# Design review: a nanobody against a Chloroflexota cold shock domain

The site posed a problem of mixed chemistry: a binder had to cover exposed aromatic rings on a β-sheet while accommodating the acidic and basic side chains around them. The target was a cold shock domain-containing protein from a Chloroflexota bacterium. All structures and binding effects described here were computed, not measured.

Target sequence: MLLVSPRSATMLRVVNLPSRTDRATCRSLFGKRLEVPVTTGTIKKVVADRGFGFIAAEDAKEYFFHRGGLDSSLDFDRLTGGERVEFEIEASAKGPRANRVRSA

Starting nanobody: QVQLVETGGGLVQPGGSLKLSCAASGSISSFDAMGWYRQAPGKQRELVATMIPGFEPRSEDSVKGRFTISRDNAKNTVYLQMNSLKPEDTAVYYCNALYAVNPYREYWGQGTQVTVSS

Numbering is sequential along each chain and follows no antibody scheme. The target's strands presented F52, F54 and F64, together with K45, E62, H66 and R97, while its loops supplied D49, R50 and K94. Each variant was built on the incumbent, the best design at that point, and compared with it.

## 1. Y104->G

In this binder, Y104->G in CDR3 sharply reduced predicted binding. Glycine kept the backbone hydrogen bond to target E62 but lost the ring's packing against target K45 and F54. The starting loop apparently had nothing to compensate with.

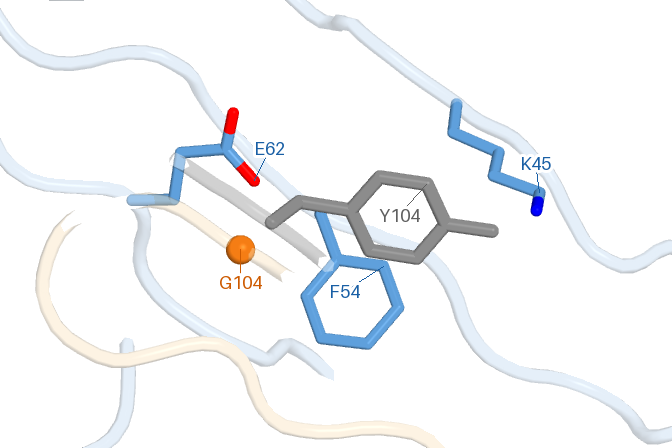
Y104->G beside target K45, F54 and E62, with the old side chain gray, the new orange and target residues blue. The close-ups each come from a single predicted structure, whose polar contacts are dashed; the text counts only contacts that most of the models share.

## 2. A33->P

As I read the prediction, A33->P in CDR1 was a loss for binding. Alanine had touched target F52, and proline also reached F64. Binder F31 gained contact with target A93 and K94, but binder D32 left target F54 and F64. The rigid proline may have cost more in loop adjustment than it returned in packing.

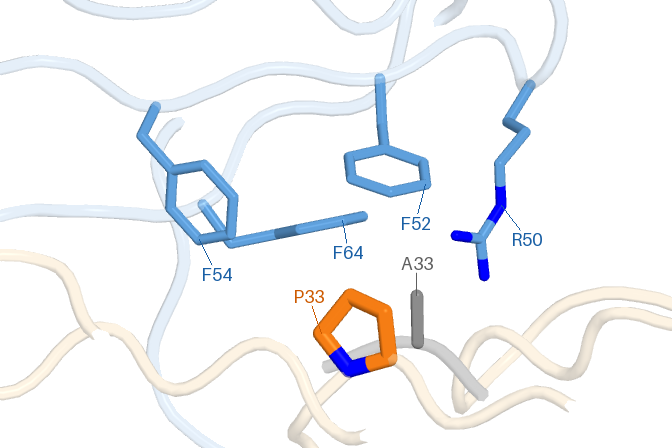
A33->P with target R50, F52, F54 and F64.

## 3. T50->Q and P53->Y

Swapped into the incumbent, T50->Q and P53->Y in CDR2 impaired modelled binding. Glutamine added a hydrogen bond to the backbone of target R50, and tyrosine lay against target A93, K94 and R97. However, binder D32 lost its aromatic contacts and its salt bridge to target K94, which possibly outweighed those additions.

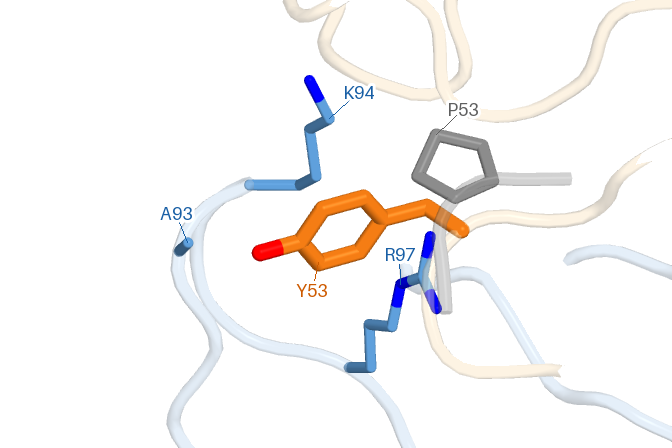
P53->Y with target A93, K94 and R97.

## 4. T50->D, F55->Y, Y99->L and Y104->F

The variant with T50->D, F55->Y, Y99->L and Y104->F lost predicted affinity. Aspartate traded a hydrogen bond with target R50 for a salt bridge, both aromatic replacements preserved their contacts, and leucine gave up only a glancing touch on target F54. These contacts did not explain the loss.

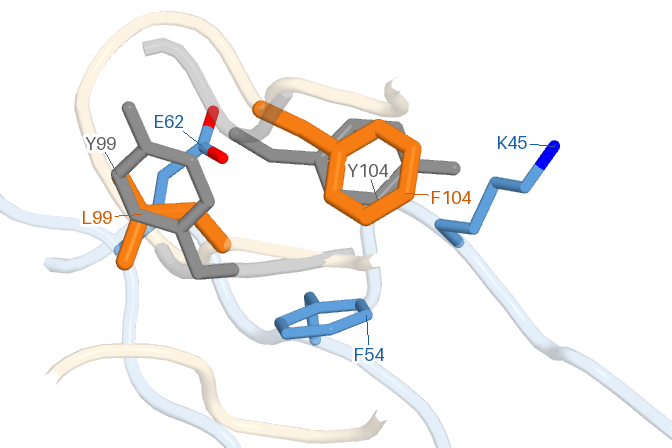
Y104->F and Y99->L with target K45, F54 and E62.

## 5. F55->Y and A100->L

In this binder, F55->Y with A100->L greatly reduced predicted binding, and no reliable pose emerged. Binder F55 had rested on target H66, and A100 on target F54 and E62. Leucine may have been too bulky for alanine's place, though it was not tested alone.

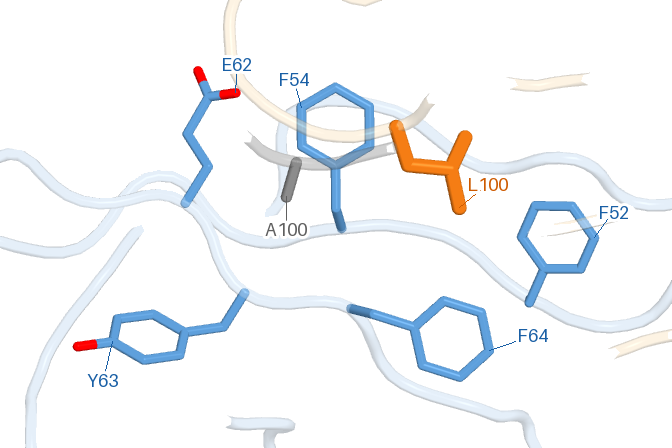
A100->L with target F52, F54, E62, Y63 and F64.

## 6. S30->D, F31->L, D32->I and T50->V

I read S30->D, F31->L, D32->I and T50->V as a large loss for computed binding. The binder's placement became uncertain. Binder S30 and F31 had only grazed target K94, so the likelier costs were removing the aspartate that paired with that lysine and the threonine hydroxyl beside target R50.

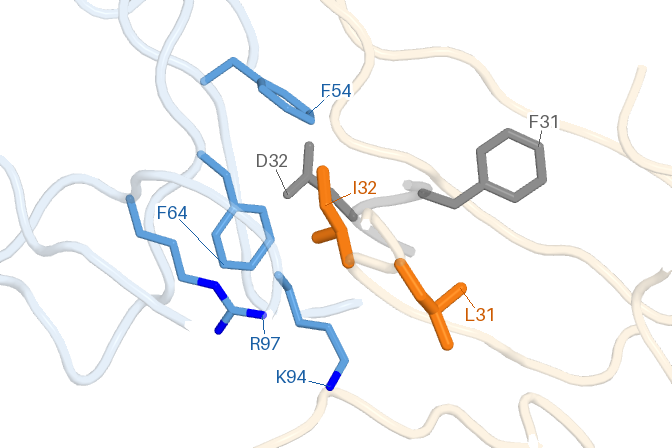
D32->I and F31->L with target F54, F64, K94 and R97.

## 7. D32->T, L98->I, P103->V and Y104->W

Introduced into the incumbent, D32->T, L98->I, P103->V and Y104->W impaired predicted binding. The pose shifted: binder residue 98 moved from target F52 and F54 to K94, tryptophan settled on target F52 and F64, and threonine met target P96. Valine made only faint contact. Hydrogen bonds to target R97 and A60 disappeared, suggesting a poorer overall fit.

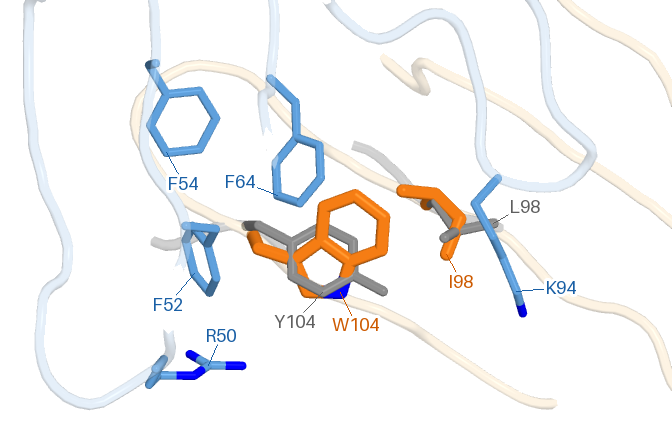
Y104->W and L98->I, with the old binder laid onto the new pose, beside target R50, F52, F54, F64 and K94.

## 8. I52->D

The I52->D variant lost much of its predicted affinity. This CDR2 isoleucine had covered target F52 and F64, whereas aspartate paired with target R50. Binder T50 lost its hydrogen bond to that arginine, and binder D32 its aromatic contacts. A salt bridge seemed a poor substitute for nonpolar cover over the rings.

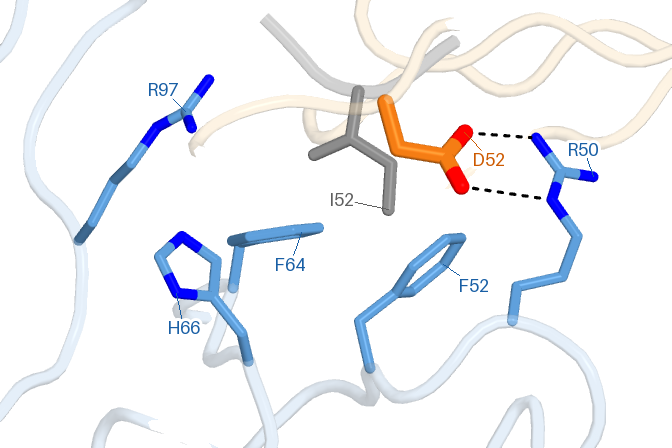
I52->D with target R50, F52, F64, H66 and R97.

## 9. F31->L, D32->N, I52->L and Y104->T

In this binder, F31->L, D32->N, I52->L and Y104->T severely reduced modelled binding, leaving no trustworthy pose. The replacements removed the charge facing target K94, reshaped the side chain over target F52 and F64, and took a ring away from target K45 and F54. Their effects could not be separated.

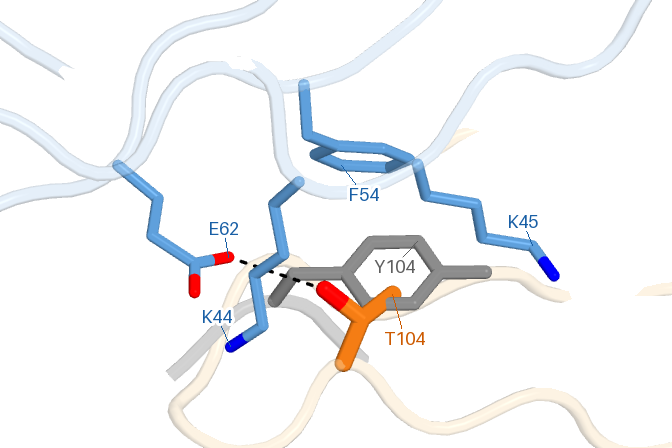
Y104->T with target K44, K45, F54 and E62.

## 10. A33->P and L98->F

The way I see it, A33->P with L98->F was a predicted gain for binding, and the pair was carried forward. Phenylalanine kept leucine's contacts with target F52 and F54 and extended to K45 and V47. Proline again touched target F52 and F64. Since proline alone had hurt, the gain pointed to phenylalanine, whose broad ring probably suited the flat aromatic surface.

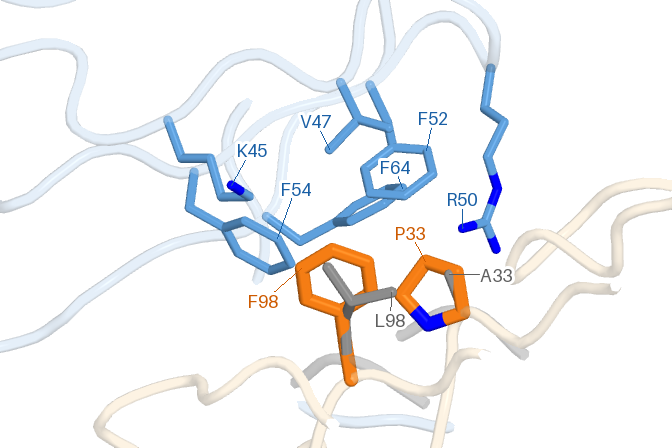
L98->F and A33->P with target K45, V47, R50, F52, F54 and F64.

## 11. P53->D

Swapped into the incumbent, P53->D boosted predicted binding and was retained. The backbone hydrogen bond to target R97 survived, aspartate packed against target K94, and the backbone of binder S29 bonded to that lysine too. A negative charge plausibly suited these basic neighbors, although the new aspartate showed no salt bridge.

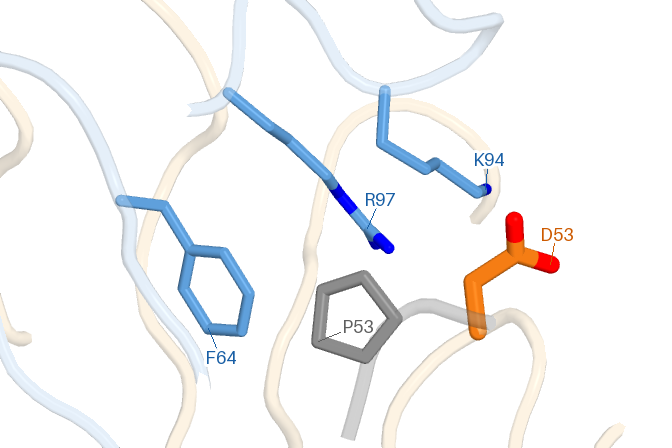
P53->D with target F64, K94 and R97.

## 12. F55->Y, Y99->D, Y104->G and R105->Q

The variant with F55->Y, Y99->D, Y104->G and R105->Q gained predicted affinity and became the incumbent. Binder Y55 stayed on target H66, while binder D99 and Q105 made no lasting contact. Glycine surrendered tyrosine's packing on target F54 and F64 and its backbone bond to E62. However, binder P103 now lay against target F54 and Y63, and binder A100 reached target K94.

Y104->G had been very damaging in the starting design. With binder F98 present and CDR3 repacked, the tyrosine may have become dispensable, but no single replacement could be credited.

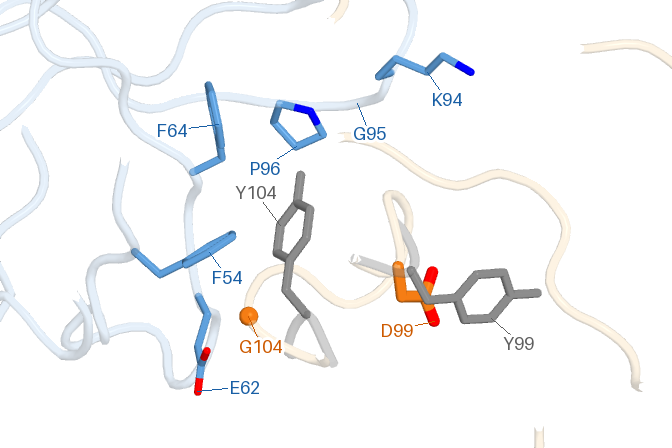
Y104->G and Y99->D with target F54, E62, F64, K94, G95 and P96.

## 13. D32->L, G35->L, Y55->P and P103->V

In this binder, D32->L, G35->L, Y55->P and P103->V drastically reduced computed binding, and the complex could not be modelled with confidence. Binder D32 had paired with target R97, Y55 had covered target H66, and P103 had met target F54, E62 and Y63. Replacing them while adding bulk near target R50 offered several possible causes.

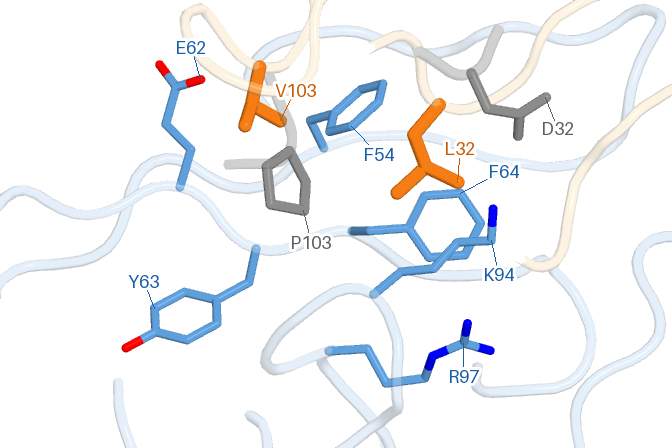
P103->V and D32->L with target F54, E62, Y63, F64, K94 and R97.

## 14. F98->L

By my reading, the reversion F98->L was a large predicted loss for binding. Leucine still touched target F52 and F54, and binder S29 and F31 even gained backbone bonds to target K94. The contact partners alone did not explain the loss. As in variant 10, a ring probably covered those phenylalanines better than a branched aliphatic chain.

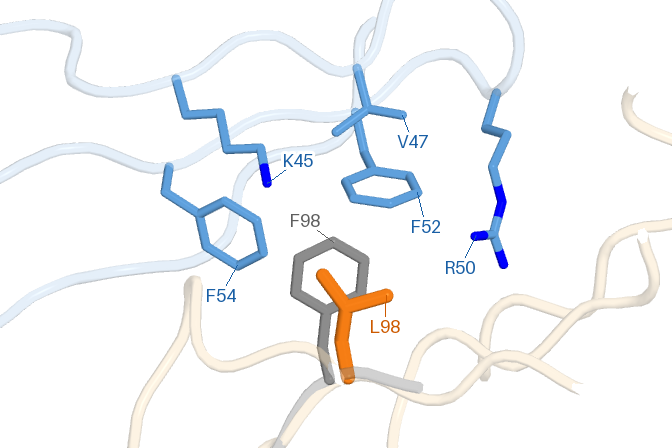
F98->L with target K45, V47, R50, F52 and F54.

## 15. E56->R

Placed in the incumbent, E56->R did not appreciably alter predicted binding and was not kept. Neither side chain at this CDR2 position engaged the target steadily, which probably made the charge reversal harmless.

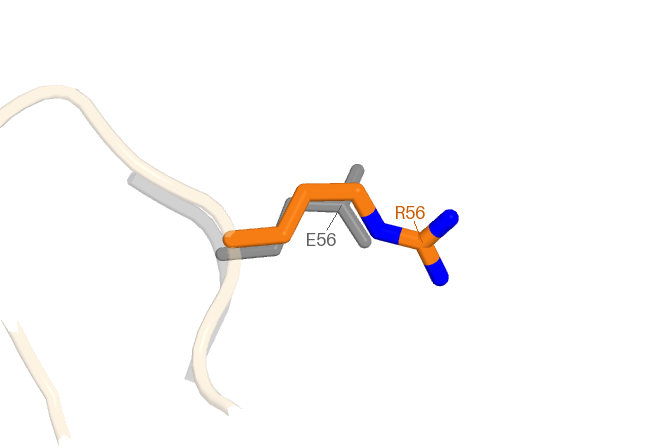
E56->R, with no target residue close enough to be drawn.

## 16. G104->S

The G104->S variant roughly kept its predicted affinity, and the incumbent stood. Glycine had only brushed target F54 and E62, whereas serine hydrogen-bonded to target K44 and E62 and packed against F54. Binder P103 lost contact with target Y63. That loss, or the cost of stripping water from polar groups, may have offset the new bonds.

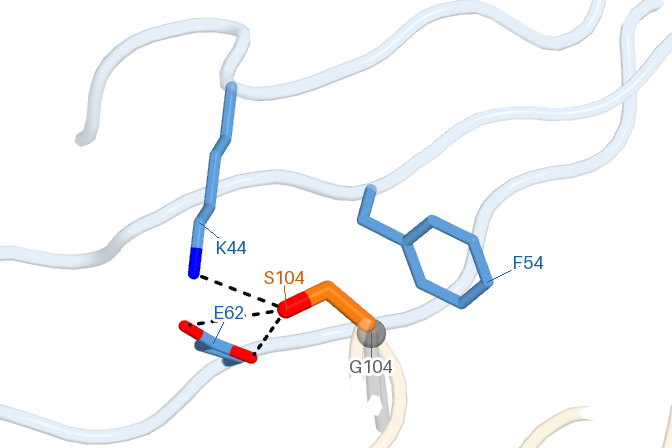
G104->S with target K44, F54 and E62.

## The final design and what the target wants

Variant 12 was the best overall, with far better predicted binding than the start and a confidently modelled interface. It carried A33->P, P53->D, F55->Y, L98->F, Y99->D, Y104->G and R105->Q.

Final nanobody: QVQLVETGGGLVQPGGSLKLSCAASGSISSFDPMGWYRQAPGKQRELVATMIDGYEPRSEDSVKGRFTISRDNAKNTVYLQMNSLKPEDTAVYYCNAFDAVNPGQEYWGQGTQVTVSS

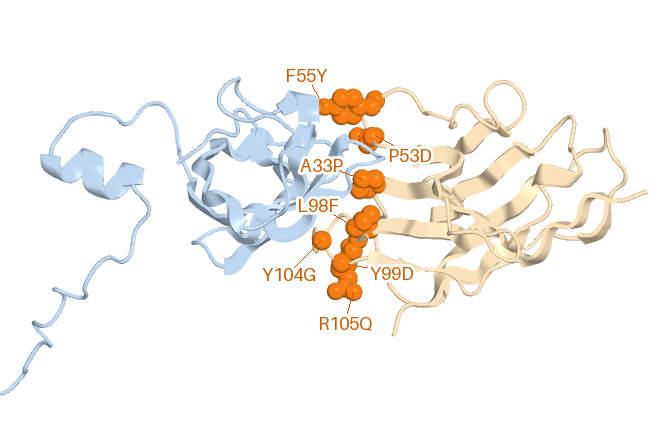
The final complex, with the target pale blue, the binder pale orange and side chains that differ from the start as orange spheres.

Above all, the predictions favored nonpolar cover for target F52, F54 and F64. The clearest preferences were an aromatic ring at binder position 98 and a hydrophobic side chain, here isoleucine, at 52. Binder P33 and P103 completed that cover, though neither was shown to help alone.

Around the rings, the favored design placed binder D32 and D53 by target K94 and R97, an aromatic residue at binder 55 on target H66, and binder E106 against target K45. It held target R50 with hydrogen bonds from binder Y37, T50, N96 and the M34 backbone.

The predictions argued against aspartate at binder 52, leucine at 98, and removing the ring at 104 without other cover for target F54. Every variant replacing binder D32 also fared worse, though always alongside other replacements. Extra hydrogen bonds and salt bridges did not reliably improve modelled binding, so the safer course was to preserve the packing over the rings.